Side-chain replacements in an antibody against a phosphotransferase EIIA protein

The surface this antibody Fv covers is a patchwork of helices, loops and a short stretch of strand, with charged and hydrophobic side chains close together. It belongs to EIIA 2 of the phosphoenolpyruvate-dependent sugar phosphotransferase system from Fusobacteriaceae.

Target sequence: MINIIDNKSVSKNEILKIMVSNMVENSDLISDKDIFYKEVLERENVGTTGIGMGVAIPHARTEVVKDIVVSVALLKRPVNFDSLDGEKVKIVILVGAPKGESKKYLELLSSLAKIFRDKKIRESILESTTTECLIEAIAEIG

Starting antibody: VH: QITLKESGPTLVKPTQTLTLTCTVSGFSLTSNDVHWIRQPPGKALEWLGVIEINGKTKYNAAFMSRLTITKDNSKNQVVLTMNNMDPVDTATYYCARLQPLFLPLDYWGQGTLVTVSS VL: DIQMTQSPSSLSASVGDRVTITCKASQDISLRLAWYQQKPGKAPKLLIYDADIRFTGVPDRFSGSGYGTDFTFTISSLQPEDIATYFCQQINSYPFTFGQGTKLEIK

Modelled complex:
Amino acid sequence: MINIIDNKSVSKNEILKIMVSNMVENSDLISDKDIFYKEVLERENVGTTGIGMGVAIPHARTEVVKDIVVSVALLKRPVNFDSLDGEKVKIVILVGAPKGESKKYLELLSSLAKIFRDKKIRESILESTTTECLIEAIAEIG
Amino acid sequence: QITLKESGPTLVKPTQTLTLTCTVSGFSLTSNDVHWIRQPPGKALEWLGVIEINGKTKYNAAFMSRLTITKDNSKNQVVLTMNNMDPVDTATYYCARLQPLFLPLDYWGQGTLVTVSS
Amino acid sequence: DIQMTQSPSSLSASVGDRVTITCKASQDISLRLAWYQQKPGKAPKLLIYDADIRFTGVPDRFSGSGYGTDFTFTISSLQPEDIATYFCQQINSYPFTFGQGTKLEIK
Repeated sequence: MINIIDNKSVSKNEILKIMVSNMVENSDLISDKDIFYKEVLERENVGTTGIGMGVAIPHARTEVVKDIVVSVALLKRPVNFDSLDGEKVKIVILVGAPKGESKKYLELLSSLAKIFRDKKIRESILESTTTECLIEAIAEIG
Repeated sequence: QITLKESGPTLVKPTQTLTLTCTVSGFSLTSNDVHWIRQPPGKALEWLGVIEINGKTKYNAAFMSRLTITKDNSKNQVVLTMNNMDPVDTATYYCARLQPLFLPLDYWGQGTLVTVSS
Repeated sequence: DIQMTQSPSSLSASVGDRVTITCKASQDISLRLAWYQQKPGKAPKLLIYDADIRFTGVPDRFSGSGYGTDFTFTISSLQPEDIATYFCQQINSYPFTFGQGTKLEIK
């Protein structure tokens, strides 16, 4: 799932709520929206997922997720995630994972952090002005 | 090689202020949180608090009124200050690293025993 | 604060035995539990995090499982070097809290 969010708010929690709602609307993989949102927030509260350079990877491994699900969002307005480099975030990758897929989960998180530290990939995504452009930019990641 | 080392006095009198320094090597305080934990002799570990990458602190409410954690990123040092020490505060004090993305306290210092006695 | 209660407090077993230690949280902590090994006079060492993920370099005889409030730590075949105190920690919310520990001895 890939979209541009025209966010009125710069609240991290509201952005995560929007992304969780979108993920549940577009997938049968999450059996309880409110529990998944709560678990994503609780995970975020004990350590930032803002890996730097405008990217955050909020995530939760939880019983209410049936299989790995990933959403990518480009925010129109930067949001504070207390990132490692102090920069506000415009690219958010939300990951849900089931409790039994620990190897896949770790490999996915490590791969996403590595991929989105690539400056060319981030610049291609940030330059997207429509959802179609954003989809093309992400498809080029491979 | 990742290391953390606690240093400071090993004997403190009741009512005095304890100051401990955690010196880190092999990682940056700008990308890792540092936690303080203590273990009274023969008892469970107690979490004291954290200084996060951005300098924000969170403290265990049981110690909050007398606890301060600060850091100097350029010196690779994190400092614990605890006021009004009491004999029940006798414990081994540890600092430990947390990487925010993966979360566990993965590397701990050796610890330093602080005895609070007249 | 979230209380963590371990069982048993102490345990004797023979080399080669399967050892099981349990940890119960006073409220739902999802998967947010870690297991540590602590030898006398030494700092704790991380073994398991996120309930079932082994830390780098940890032998595969150590494993964890559980979700919500009930968690289990297992040593599949006890070795002489595994004599230690083992404890759990919740990483769900501050303040982080620890179990009281399980002292493991060889018969």

All structures and binding outcomes here are computed, not measured. Numbering is sequential along each chain and follows no antibody scheme. Each variant is built on, and compared with, the best design so far, called the parent sequence.

The first variant combines heavy-chain P100D with light-chain L31D. The proline, in CDR-H3, rests on target G47 and T48 and hydrogen-bonds through its backbone to R43, while the leucine, in CDR-L1, lies against target R61 and K99. Following these replacements, the target is predicted to be bound far worse than by the parent sequence. No reliable pose emerges, perhaps because partly burying two new charges is costly.

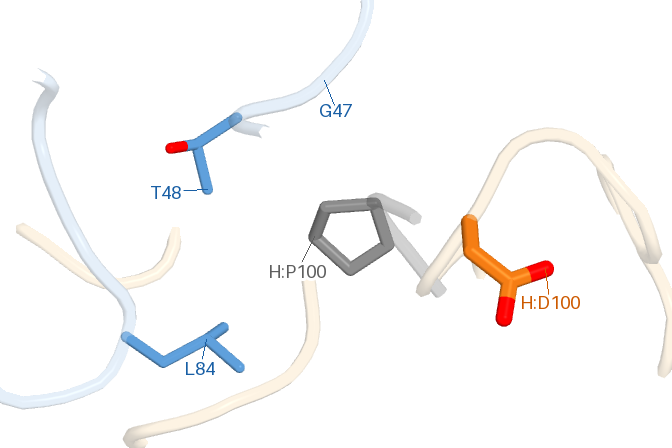
Heavy-chain P100D laid onto the parent pose near target G47, T48 and L84, with the old side chain gray, the new orange and the target blue. Only one of the repeated predictions is pictured each time, with dashes for its possible hydrogen bonds; the text goes by what most predictions agree on, which may be fewer bonds.

Heavy-chain P100Q comes with light-chain R32Y, which replaces a CDR-L1 arginine that touches target R43 and forms salt bridges with E39 and E42. Owing to this pair, the modelled complex weakens. Its geometry is uncertain, but losing the salt bridges may contribute.

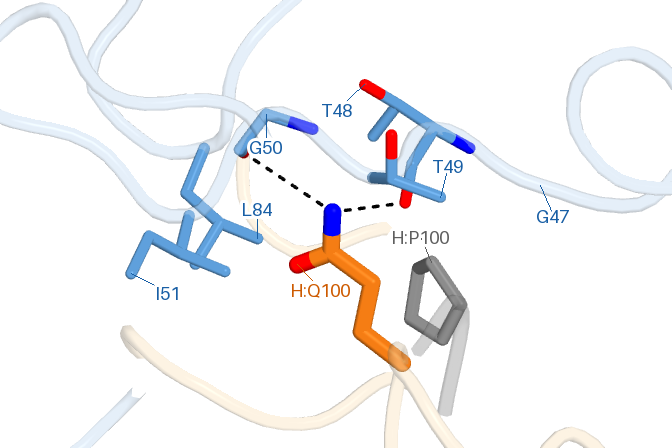
Heavy-chain P100Q beside target G47 to I51 and L84.

Consider light-chain R32Y with heavy-chain L103Q, where the CDR-H3 leucine leans on target R43 and V46. Relative to the parent sequence, predicted affinity is greatly lowered. The antibody cannot be placed with confidence; glutamine may be too polar a partner for the valine.

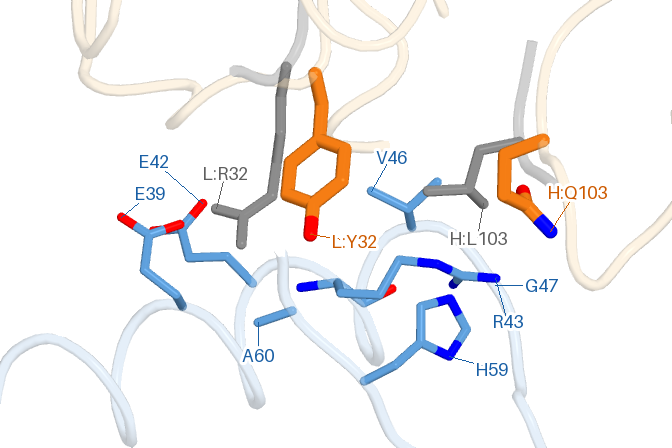
Light-chain R32Y and heavy-chain L103Q near target E39, E42, R43 and V46.

Heavy-chain S31Y changes a CDR-H1 serine that grazes target L84, and light-chain L31K changes the leucine against target R61 and K99. Note that the pair is expected to weaken the complex severely. There is no dependable pose, though a lysine beside two positive residues suggests repulsion.

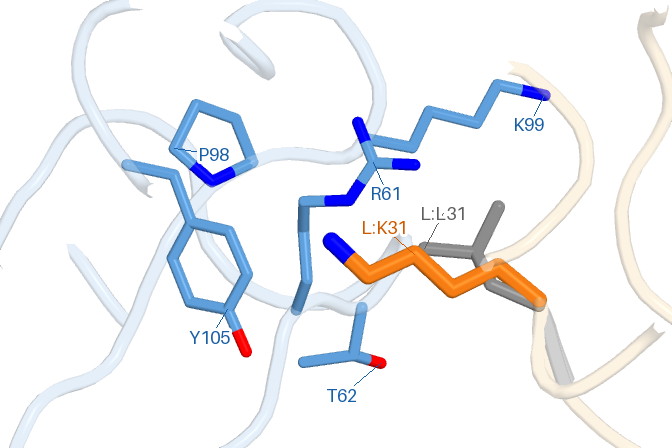
Light-chain L31K laid onto the parent pose near target R61 and K99.

Light-chain N92Y replaces a CDR-L3 asparagine that only brushes target E42 and V46. After this replacement, predicted affinity is higher, and N92Y enters the parent sequence. The tyrosine lies against target E39 and E42 and hydrogen-bonds to E39. Light-chain R32 loses both salt bridges and its hydrogen bond to the target E39 backbone, and now sits near the like charge of target R43. The ring's new contacts apparently outweigh those costs.

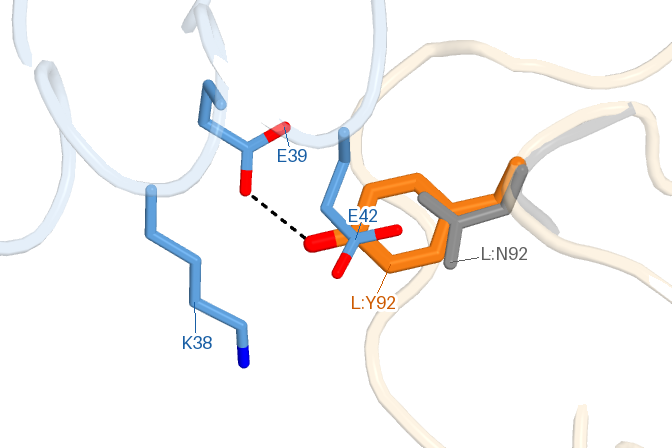
Light-chain N92Y with target K38, E39 and E42.

Heavy-chain D33F/P100L alters a CDR-H1 aspartate with no lasting target contact and the proline on target G47 and T48. Following these replacements, the target is predicted to be bound better, and both are carried forward. The phenylalanine covers target G47, while the leucine reaches target L84 and keeps the backbone bond to R43. The salt bridge from light-chain D50 to target R61 firms up, and heavy-chain N54 loses its hydrogen bond to target D82. Added hydrophobic contact is a plausible cause, though neither replacement can be credited alone.

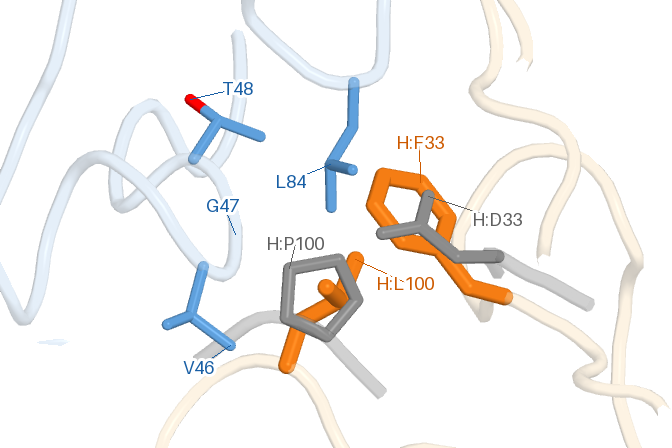
Heavy-chain D33F/P100L with target V46, G47, T48 and L84.

Light-chain R32D/Y94F changes the arginine against target R43 and a CDR-L3 tyrosine that touches target V46 and hydrogen-bonds to its backbone. Owing to these replacements, the modelled complex weakens sharply. The aspartate lands near target E39, trading one like-charge pairing for another, and the phenylalanine still touches V46 but has no hydroxyl for the bond. Heavy-chain L100 also loses its bond to target R43, and heavy-chain F102 its contact with target L109. Either replacement could be responsible.

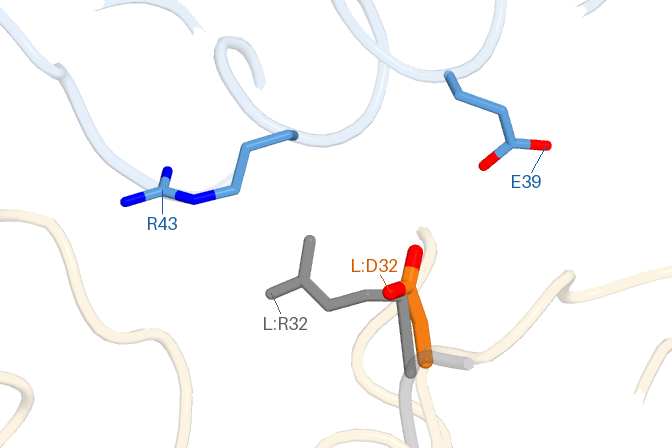
Light-chain R32D with target E39 and R43.

Consider heavy-chain L103Q with light-chain D50L. The original leucine covers target R43 and V46, and the CDR-L2 aspartate holds target R61 by a salt bridge and a backbone hydrogen bond. Relative to the parent sequence, computed affinity is much lowered. No trustworthy pose results; each new side chain probably has the wrong polarity for its neighbours.

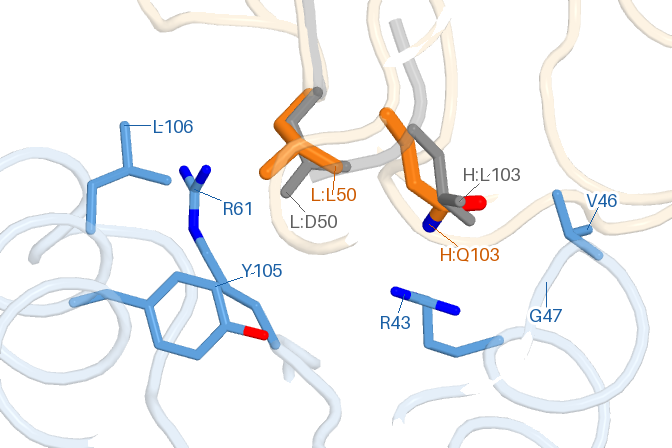
Heavy-chain L103Q and light-chain D50L near target R43, V46 and R61.

In CDR-L2, light-chain D52T/I53L replaces a second aspartate paired with target R61 and an isoleucine resting on target S102 and L106. Note that this is expected to weaken the complex greatly. The new contacts are unresolved, but the lost charge or the altered branching could be to blame.

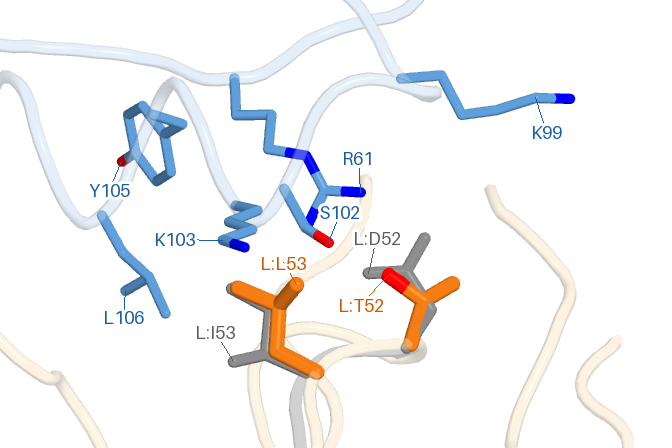
Light-chain D52T/I53L laid onto the parent pose near target R61, S102 and L106.

Heavy-chain L100W and light-chain D50N change the leucine on target L84 and an aspartate paired with target R61. After these replacements, predicted affinity is lower. The tryptophan spreads over target T49, I51 and L84 and adds a hydrogen bond to the T48 backbone. The asparagine keeps the backbone bond to target R61 without the salt bridge, and light-chain S30 loses its hydrogen bond to target E39. The extra contacts seem not to repay these losses.

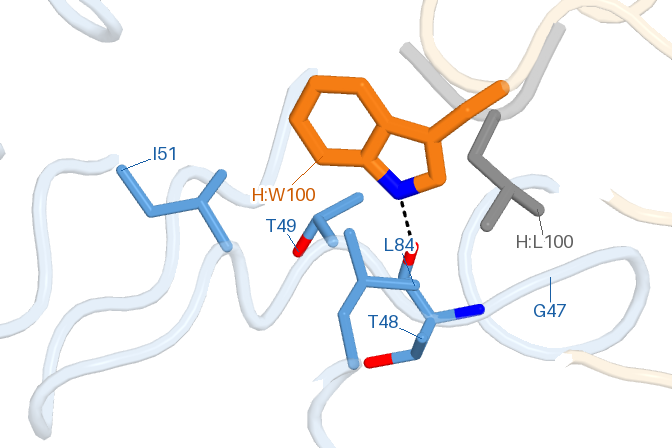
Heavy-chain L100W with target T48, T49, I51 and L84.

Heavy-chain L100N/L103F replaces two CDR-H3 leucines, one on target L84 and the other on R43 and V46. Following this change, the target is predicted to be bound worse. Both positions keep their contacts, and the phenylalanine adds target G47. Light-chain I53 now touches target R61, while light-chain D50 loses its salt bridge to it. That loss, or a polar amide against target L84, may explain the result.

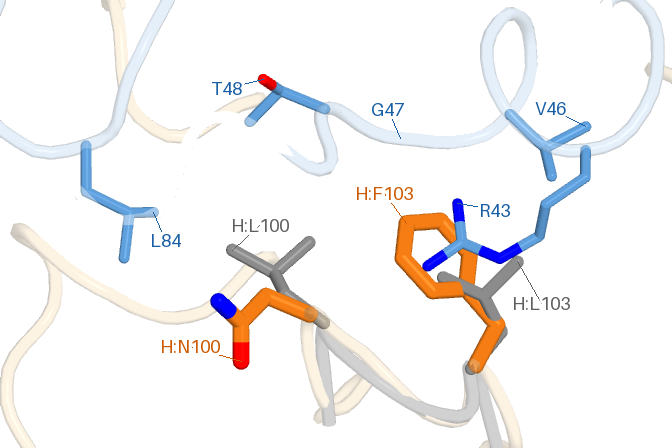
Heavy-chain L100N/L103F with target R43, V46, G47 and L84.

Light-chain L31K now appears alone, replacing the leucine against target R61 and K99. Owing to this single replacement, the modelled complex weakens drastically, with no convincing pose. Leucine can lie along the hydrocarbon stems of those two residues, whereas lysine probably repels their charged tips.

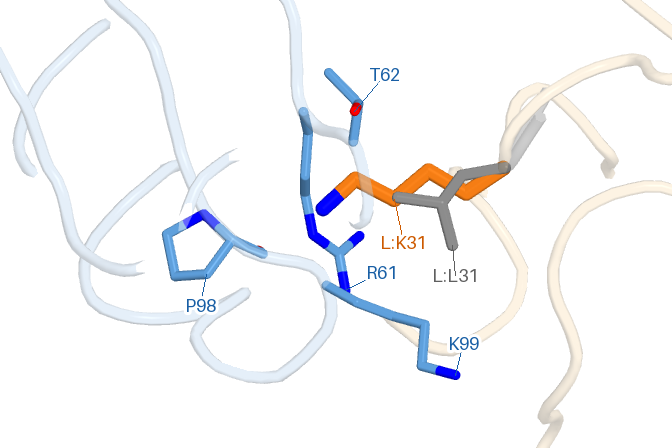
Light-chain L31K laid onto the parent pose near target R61, T62, P98 and K99.

Consider light-chain Y49H/D50E, affecting a framework tyrosine on target L106 and the adjacent aspartate on target R61. Relative to the parent sequence, predicted affinity is lowered. The histidine makes no consistent contact, and the glutamate keeps only the backbone bond. The salt bridge therefore seems to depend on geometry as well as charge.

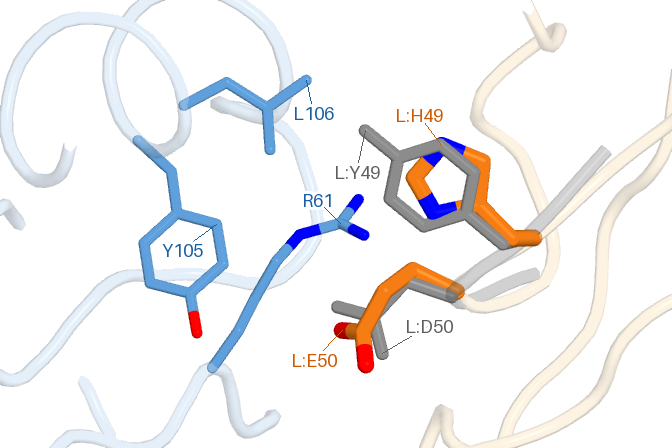
Light-chain Y49H/D50E with target R61, Y105 and L106.

Heavy-chain I53L alters a CDR-H2 contact with target L84, and light-chain L31D again replaces the leucine on target R61 and K99. Note that the pair is expected to weaken the complex greatly. No pose is reliable enough to explain why, but with lysine also faring poorly, light-chain position 31 appears to need hydrophobic contact more than either charge.

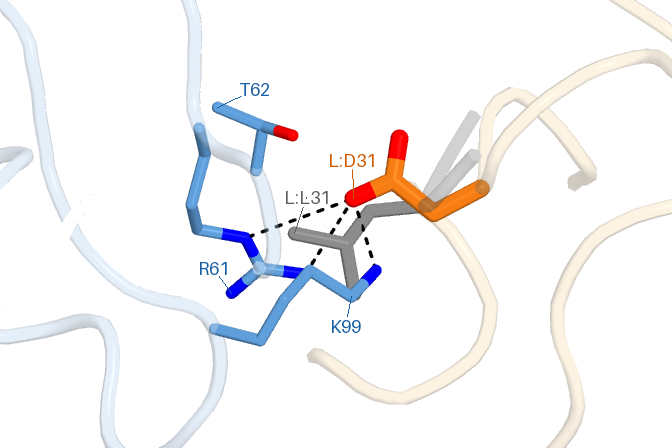
Light-chain L31D with target R61, T62 and K99.

Light-chain D52F/I53V revisits the aspartate paired with target R61 and the isoleucine on target S102 and L106. After these replacements, computed affinity is far lower. The pose is uncertain, but both variants at these positions remove the negative charge, making it a likely shared cause.

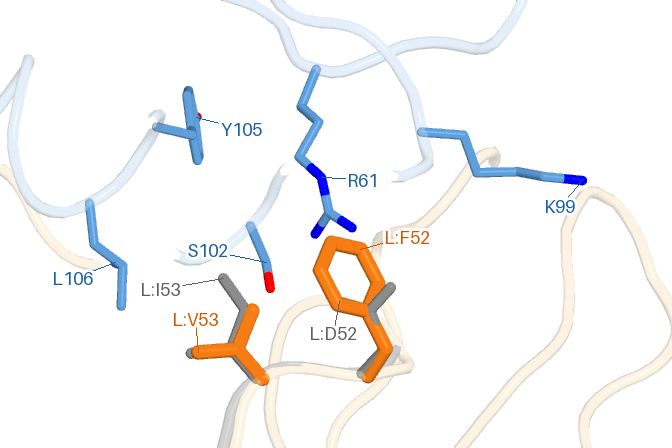
Light-chain D52F/I53V laid onto the parent pose near target R61, S102 and L106.

In CDR-H2, heavy-chain I53V/N54F changes the isoleucine on target L84 and an asparagine that now scarcely reaches target D82. Following these replacements, the target is predicted to be bound better, and both join the parent sequence. The valine still touches target L84, the phenylalanine lies across L84, D85 and G86, and heavy-chain L100 gains contact with target G47. Broader coverage of the loop plausibly helps, although the two effects are not separated.

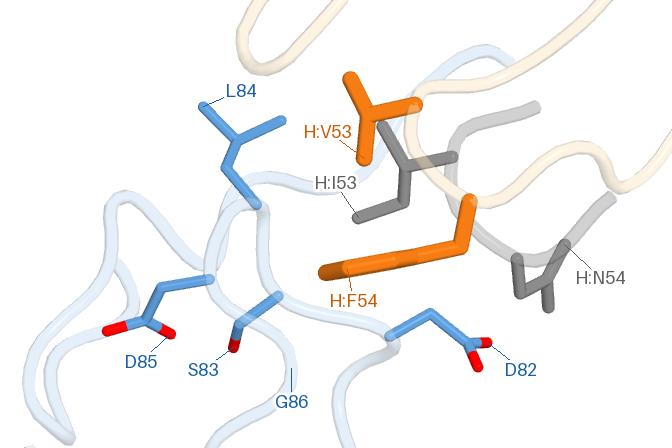
Heavy-chain I53V/N54F with target D82 to G86.

Heavy-chain K56Y replaces a CDR-H2 lysine that by now has no stable contact, and light-chain D50Y replaces an aspartate holding target R61. Owing to this pair, the modelled complex weakens greatly. The pose shifts, with the heavy-chain tyrosine meeting target L84 and the light-chain tyrosine only skimming target R61. Heavy-chain F33, F54 and L100 pick up other contacts, but the two rings leave target G47 and G86, and heavy-chain K58 loses its hydrogen bond to the target N45 backbone. Releasing target R61 may be what lets the antibody slide.

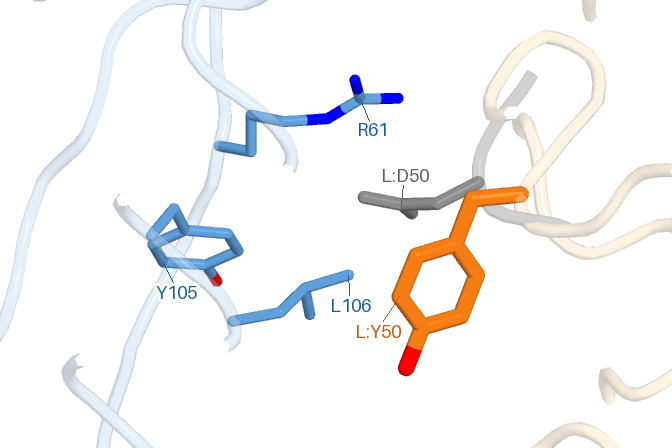
Light-chain D50Y with target R61, Y105 and L106.

The best design overall carries heavy-chain D33F/I53V/N54F/P100L and light-chain N92Y. It is predicted to bind far better than the starting antibody, with a confidently modelled interface.

Final antibody: VH: QITLKESGPTLVKPTQTLTLTCTVSGFSLTSNFVHWIRQPPGKALEWLGVIEVFGKTKYNAAFMSRLTITKDNSKNQVVLTMNNMDPVDTATYYCARLQLLFLPLDYWGQGTLVTVSS VL: DIQMTQSPSSLSASVGDRVTITCKASQDISLRLAWYQQKPGKAPKLLIYDADIRFTGVPDRFSGSGYGTDFTFTISSLQPEDIATYFCQQIYSYPFTFGQGTKLEIK

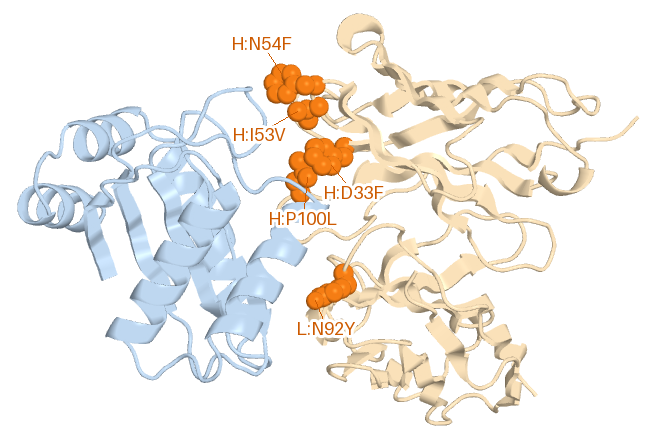
The whole final complex, with the target pale blue, the binder pale orange and side chains that differ from the start as orange spheres.

On this target, the predictions favor hydrophobic cover for the loops around G47 and L84, supplied by heavy-chain F33, V53, F54 and L100. Heavy-chain L101 and F102 meet the helix bearing target L109, while heavy-chain L103 and light-chain Y94 and F96 surround target V46. In the light chain, the predictions favor aspartates at 50 and 52 for target R61, leucine at 31 against target R61 and K99, and tyrosine at 92 against target E39 and E42.

They disfavor a charge at light-chain 31, most clearly lysine. On the less direct evidence of paired replacements, they also argue against changing either light-chain aspartate, replacing light-chain R32 or heavy-chain L103, and removing the hydroxyl of light-chain Y94.